The starting design is a 93-residue helical minibinder that lays its first two helices, and the loop between them, against a largely helical face of an antitermination protein from Gammaproteobacteria. All structures and binding outcomes here are computed predictions, not assay results.

Target: MRDIQQVLERWGAWAAADSSGVDWKPIAAGFKGLIPQGIKSKPQCDDDEGIKVDGCVARLRKFKTEEYELVIAHFVIGISLRKIAKKRKCSDGTIRKELQTAMGFINGCLAMLCEP

Starting design: DRAELEFWLELLKFSADDPAHLLRVYHRILKKFPRLITFEQRKEIARLFGRSEEKYVRRFIELSKKYLPGFSEEEAEELLRFYRRAKREVERQ

Modelled complex:
């Protein structure tokens, strides 16, 4: 199994480059003033992997809305976990724990989707 | 490639509650398989938007207009009718 952190970083870059008309503004509005500017593109996954990961992340939205927003804010919009923690008025450790939980959910969904 | 298209159509059903996901997959389908995707398949995709606001199915229609030569206003109206029927069915449950 590939490292889920790296998988989501590549997916996040792939999703950020998307021109399908997806609007991240509701989530970005929650982090006004924290959104990085002039971010250079990062390595992207291919379309086949991007679509699979995207479906698993979309699944998280249904059950864990706060964790979904954390995943989008960090991996797609590019906000550091420290800045997210400050916005939510919690410790860096709390945010890292929540992110690990979200990543575990997504990893489990990917295992089910790719299972022979 | 019909097998690859069928895989992407199954991914749409996997997470139909997220209209952003539906739009991203559909956009890629139109780019890769504009000659293989059928109107019947597009009607099924419109149905999946039934859990979402109408603005998303209208974006789905705009993508169809952009990438499918010969896409007609009659097809657009039928897709909207299918969406609205699906939305009413969701609301009854």
């Amino acid at each position: 199994m590939r490292d889920i952190q790296q998988v989501l970083e590549r997916w996040g870059a792939w999703a950020a480059a998307d021109s399908s008309g997806v609007d991240w503004k509701p989530i970005a509005a929650g982090f006004k003033g924290l959104i990085p500017q002039g971010i250079k593109s990062k390595p992207q996954c291919d379309d086949d992997e991007g679509i699979k990961v995207d479906g698993c992340v979309a699944r998280l939205r249904k059950f864990k809305t706060e964790e979904y927003e954390l995943v989008i804010a960090h991996f797609v919009i590019g906000i550091s976990l420290r800045k997210i923690a400050k916005k939510r008025k919690c410790s860096d450790g709390t945010i890292r724990k929540e992110l690990q939980t979200a990543m575990g959910f997504i990893n489990g969904c990917l295992a089910m989707l790719c299972e022979p | 490639d019909r097998a690859e298209l069928e895989f992407w159509l199954e991914l749409l059903k996997f997470s139909a509650d997220d209209p952003a996901h539906l739009l991203r997959v559909y956009h890629r389908i139109l780019k890769k398989f504009p000659r293989l995707i059928t109107f019947e398949q597009r009607k099924e995709i419109a149905r999946l938007f039934g859990r979402s606001e109408e603005k998303y199915v209208r974006r789905f229609i705009e993508l169809s207009k952009k990438y499918l030569p010969g896409f007609s206003e009659e097809e657009a109206e039928e897709l909207l009718r299918f969406y609205r029927r699906a939305k009413r069915e969701v609301e009854r449950q």

Binder helix 1 covers target Ile51, Lys52 and Gly55 with hydrophobic side chains, while helix 2 sends arginines to target Asp47 and Asp54. Each trial is compared with the reference, the best design up to that point.

## Trial 1: L11M

With L11M, the binder is predicted to engage the target far better, and this becomes the reference. Met11, on helix 1, keeps leucine's contacts with target Ile51 and Leu113 and adds Lys52. Its flexibility may let the helix settle, since binder Trp8 also gains a hydrogen bond to target Asp48.

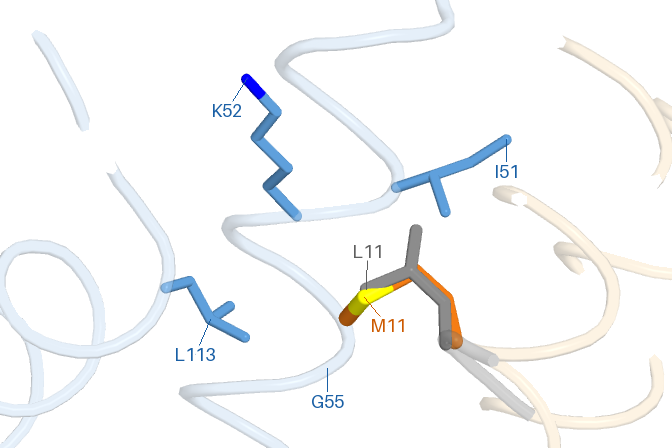
L11M beside target Ile51, Lys52 and Leu113, with the old side chain gray, the new orange and target residues blue. Here and below, any dashes link polar atoms that lie close in one sampled model; the text follows the consensus of the predictions, so the two can differ.

## Trial 2: R28V

R28V brings a predicted loss of affinity. Binder Arg28, on helix 2, forms salt bridges with target Asp18 and Asp47 and hydrogen-bonds to the Trp14 backbone. Valine rests against target Asp47 and Ile51 but cannot replace those polar links.

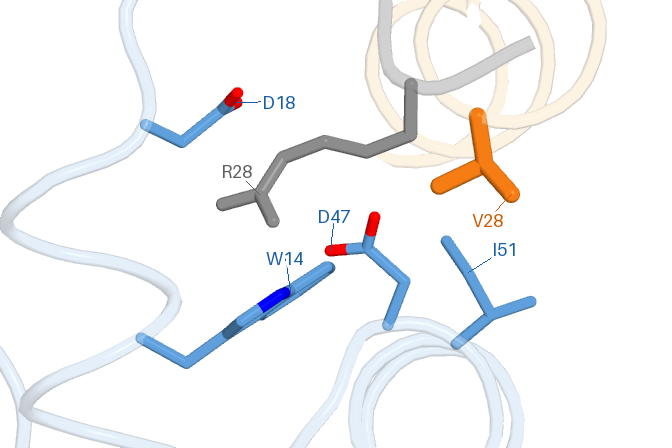
R28V with target Trp14, Asp18, Asp47 and Ile51.

## Trial 3: E4R and F7W

E4R and F7W move predicted binding upward, and both join the reference. Arginine turns a repulsion from target Asp48 into a salt bridge. Tryptophan retains phenylalanine's contact with target Lys52, spreads onto Asp48, Glu115 and Pro116, and hydrogen-bonds to the Cys114 backbone. Either helix 1 mutation, or both, could account for the gain.

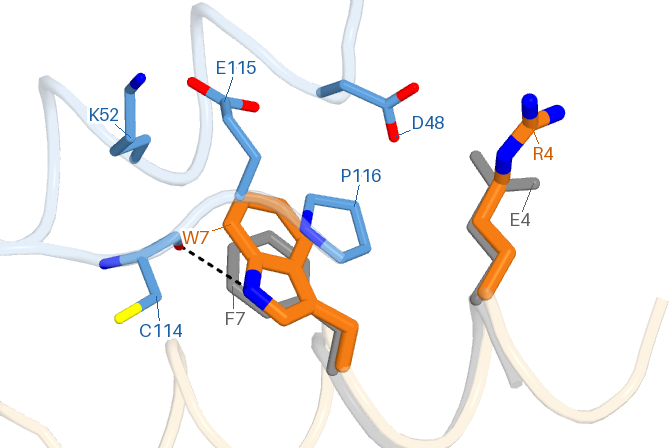
E4R and F7W with target Asp48, Lys52, Cys114, Glu115 and Pro116.

## Trial 4: W8A and F14T

Carrying W8A and F14T, the binder is modelled to bind far worse than the reference. Alanine gives up tryptophan's hold on target Asp47, Asp48 and Ile51. Threonine keeps the backbone hydrogen bond to target Arg59 but loses phenylalanine's packing against Gly55, Cys56, Arg59, Cys109 and Leu113. The two costs cannot be separated here.

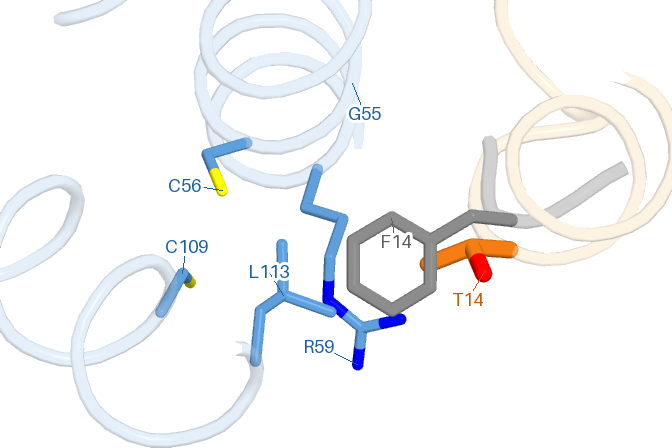
F14T with target Gly55, Cys56, Arg59, Cys109 and Leu113.

## Trial 5: L23P

For L23P, the prediction is a large loss of affinity. Binder Leu23 only grazes target Ser20, and proline makes no lasting contact, so the interface explains little. Proline lacks a backbone amide hydrogen and probably distorts helix 2.

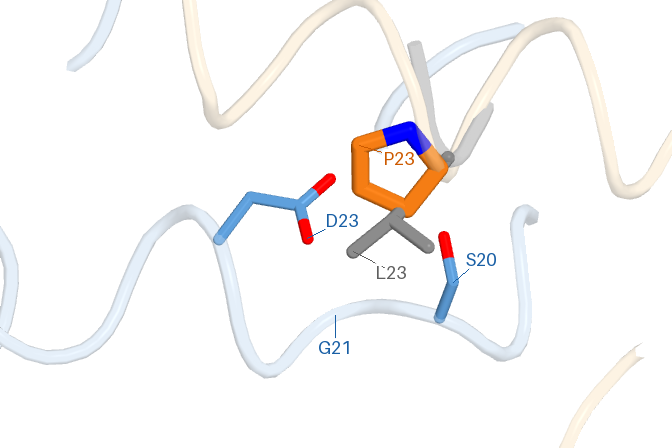
L23P near target Ser20, Gly21 and Asp23.

## Trial 6: F14A

F14A sends computed binding downward. Where the ring spans the target patch from Gly55 to Leu113, alanine merely brushes Arg59. A methyl group seems too small to cover this surface.

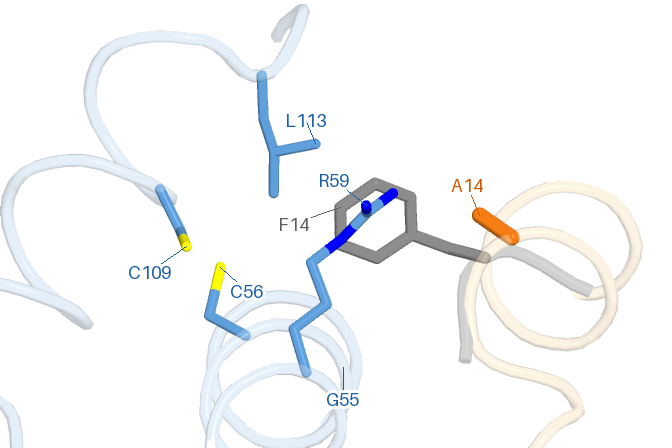
F14A with target Gly55, Cys56, Arg59, Cys109 and Leu113.

## Trial 7: R24A

With R24A, predicted binding is far worse than the reference's. Binder Arg24, on helix 2, lies against target Asp18 and Trp24 and forms a salt bridge with Asp54. The alanine variant cannot be placed reliably on the target, which suggests this arginine is an anchor.

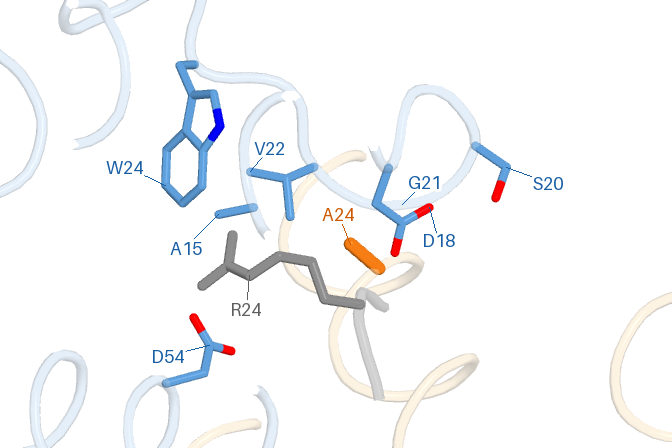
R24A with target Asp18, Trp24 and Asp54.

## Trial 8: R4Y and R24M

R4Y with R24M gives a large predicted drop in affinity, and the binding mode becomes uncertain. Neither neutral side chain can reproduce the arginines' salt bridges to target Asp48 and Asp54, though each mutation's share is unknown.

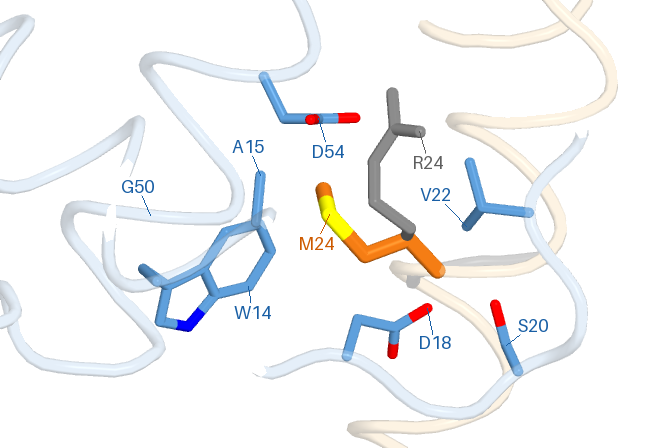
R24M, laid onto the reference pose, with target Trp14, Asp18 and Asp54.

## Trial 9: R4E and R24L

Modelled binding falls steeply with R4E and R24L, and no convincing complex forms. In the reference arrangement, glutamate would again face the like charge of target Asp48, while leucine would leave target Asp54 without its partner.

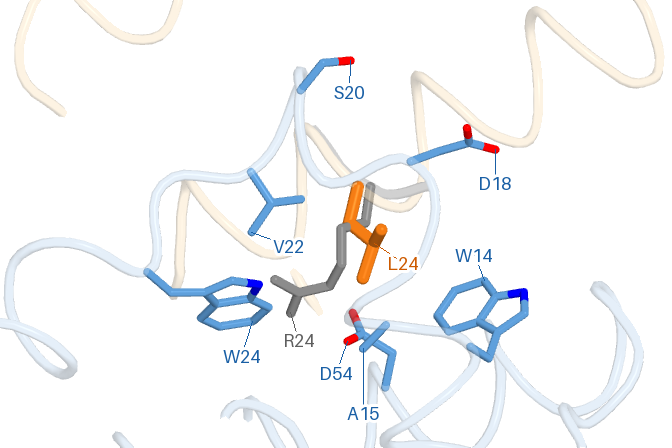
R24L with target Asp18, Trp24 and Asp54.

## Trial 10: P19L

With P19L, the binder is expected to engage the target far worse. Binder Pro19 only skims target Arg61, and the variant has no dependable pose, so contacts offer no explanation. Proline often suits the start of a helix and may shape the entry into helix 2.

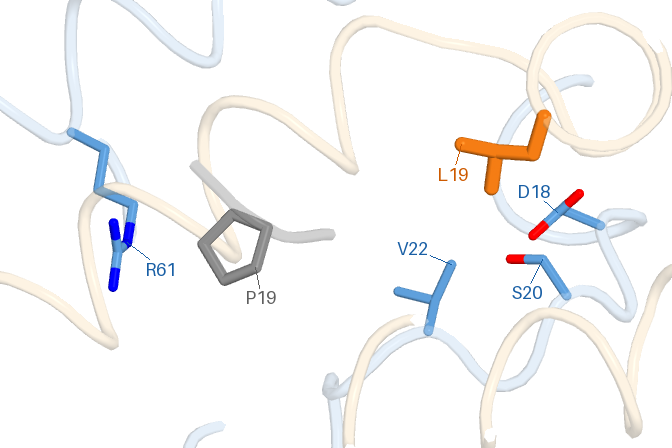
P19L, laid onto the reference pose, with target Asp18, Ser20, Val22 and Arg61.

## Trial 11: R28F

R28F carries a large computed loss of affinity. The ring meets target Asp47, Asp48 and Ile51, but arginine's salt bridges and hydrogen bond disappear, as does binder Arg4's bridge to target Asp48. As with valine, nonpolar packing seems a poor substitute among these acids.

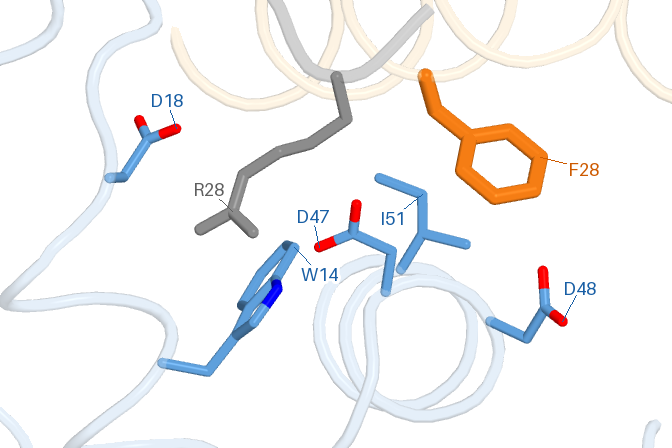
R28F with target Trp14, Asp18, Asp47, Asp48 and Ile51.

## Trial 12: L23P and R24K

L23P and R24K push predicted binding sharply down. Binder Pro23 just reaches target Asp23, while lysine trades arginine's bridge to target Asp54 for contacts with Trp14 and Ala15. Binder Ser15 also loses its hydrogen bond to target Gly55. Proline alone is already very damaging, so lysine's part cannot be read here.

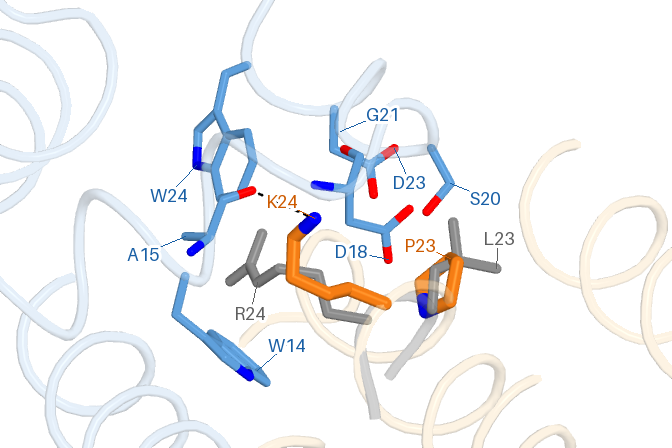
L23P and R24K with target Trp14, Ala15, Ser20 and Asp23.

## Trial 13: M11W

With M11W, modelled binding is worse than the reference's. Tryptophan touches target Ile51, Lys52 and Leu113 just as methionine does, but binder Trp7 loses its links to target Cys114 and Pro116, and binder Phe14 leaves target Gly55. The bulky ring probably displaces its neighbours.

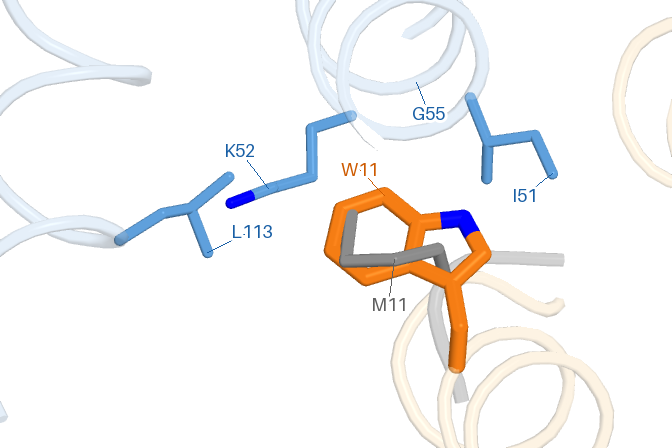
M11W with target Ile51, Lys52, Gly55 and Leu113.

## Trial 14: L63S

L63S leaves predicted affinity about the same, and the reference stands. Serine gives up the contact that binder Leu63, on helix 4, makes with target Ser20, so that contact appears dispensable.

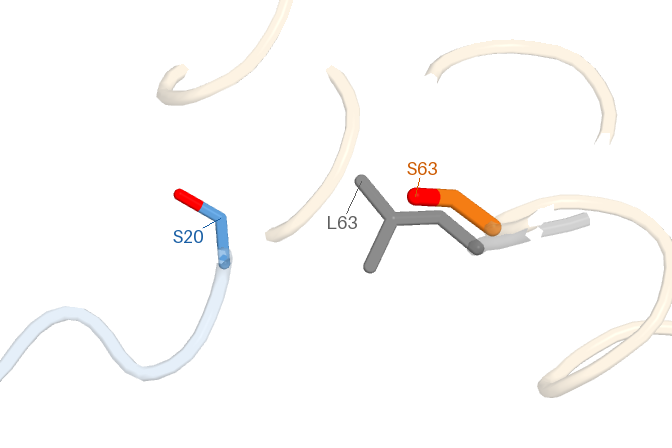
L63S beside target Ser20.

## Trial 15: R24K

R24K alone lowers computed binding greatly, leaving no trustworthy pose. Positive charge is apparently not enough: the site formed by target Asp18, Trp24 and Asp54 likely needs arginine's reach and its flat, hydrogen-bonding guanidinium group.

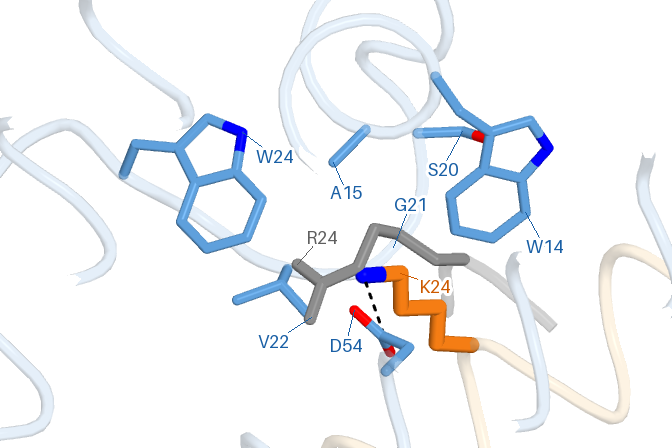
R24K with target Trp14, Trp24 and Asp54.

## Trial 16: V25A and R28E

With V25A and R28E, the binder is predicted to bind far worse, and its placement is unresolved. Alanine would thin valine's packing against target Ile51, and glutamate would set a negative charge by target Asp18 and Asp47. Both may contribute.

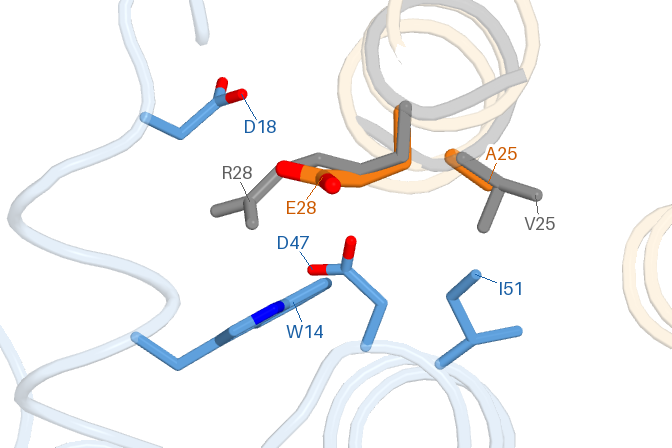
V25A and R28E, laid onto the reference pose, with target Trp14, Asp18, Asp47 and Ile51.

## Trial 17: R4K and R24I

For R4K with R24I, the expected loss of affinity is large. Lysine fails to keep the bridge to target Asp48, and isoleucine meets target Gly21 and Ile51 instead of pairing with Asp54. Earlier single mutations suggest that losing binder Arg24 could suffice.

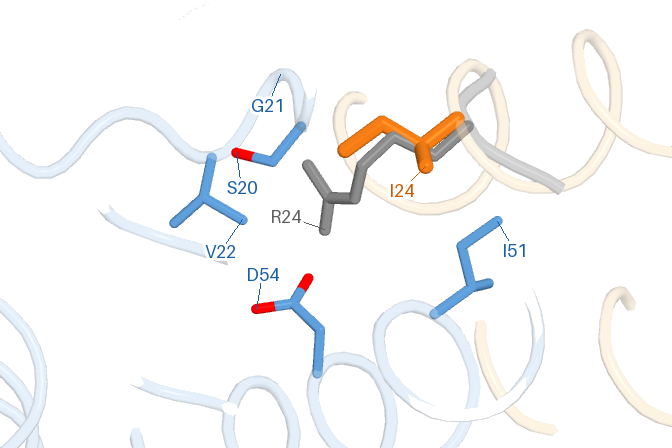
R24I, with the old binder laid onto the new pose, near target Gly21, Ile51 and Asp54.

## Trial 18: F14R

F14R shifts predicted binding downward. Arginine makes only glancing contact with target Arg59 and Leu113, where phenylalanine packs broadly. As with alanine, the likely cost is the missing ring.

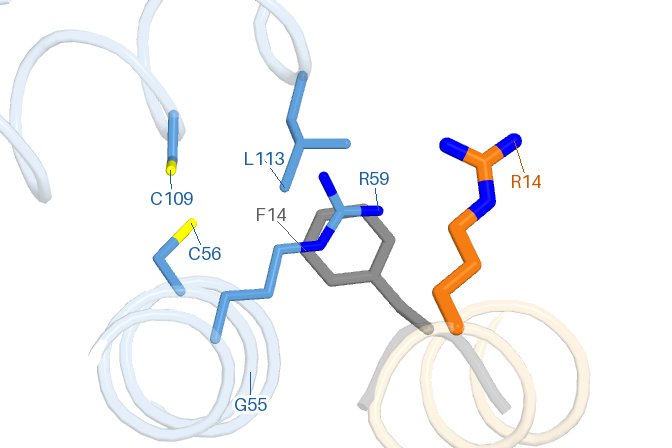
F14R with target Gly55, Cys56, Arg59, Cys109 and Leu113.

## Trial 19: D1S

With D1S, predicted binding is better than the reference's, and the mutation is kept. Neither residue at the binder's N-terminus holds a contact with the target. Elsewhere, binder Asp18 gains a salt bridge to target Arg61, and binder His27 a hydrogen bond to the target Ser20 backbone. That bridge also appears in poorer variants, so the cause is unclear; shedding negative charge may suit this acidic face.

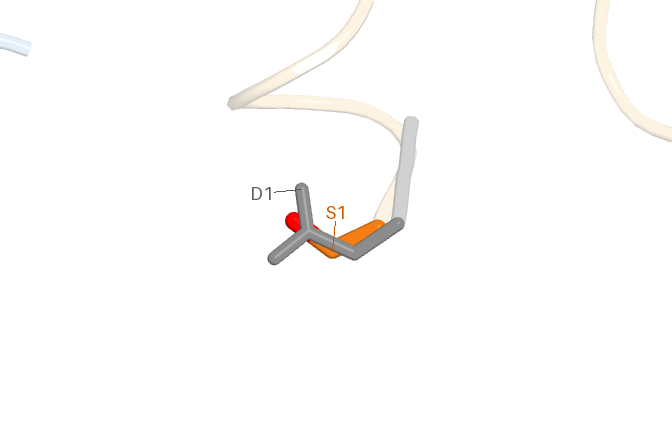
D1S, with no target residue close enough to draw.

## The final design

The best design carries D1S, E4R, F7W and L11M. It is predicted to bind far better than the start, through a confidently modelled interface.

Final design: SRARLEWWLEMLKFSADDPAHLLRVYHRILKKFPRLITFEQRKEIARLFGRSEEKYVRRFIELSKKYLPGFSEEEAEELLRFYRRAKREVERQ

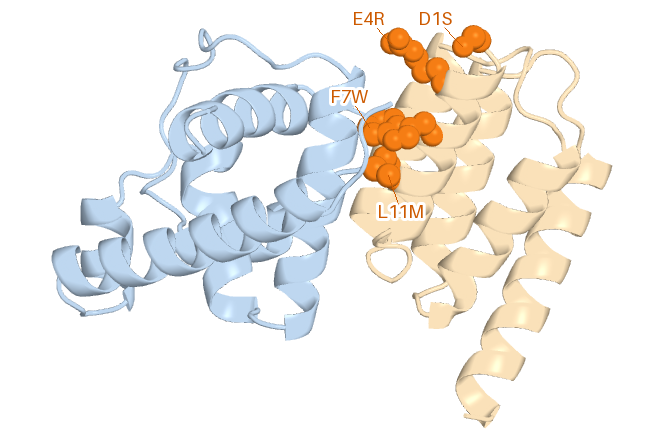
The final complex, with the target pale blue, the binder pale orange and side chains that differ from the start as orange spheres.

## What this target wants

The predictions favor arginines facing the target's aspartates. Binder Arg24, paired with target Asp54, tolerates no replacement tried, even lysine, and binder Arg28 suits target Asp47 better than valine or phenylalanine does. Binder Arg4, opposite target Asp48, is favored together with binder Trp7.

They also favor closely fitted hydrophobic side chains on helix 1: flexible methionine at position 11, against target Ile51 and Lys52, and phenylalanine at 14, over target Gly55 and Leu113. Binder Trp8 and Val25 complete the cover of target Ile51, though neither is tested alone.

The changes to avoid in the binder are removing the arginines, placing acids opposite target aspartates, overfilling position 11, losing the ring at 14, introducing proline at 23 and swapping Pro19 for leucine.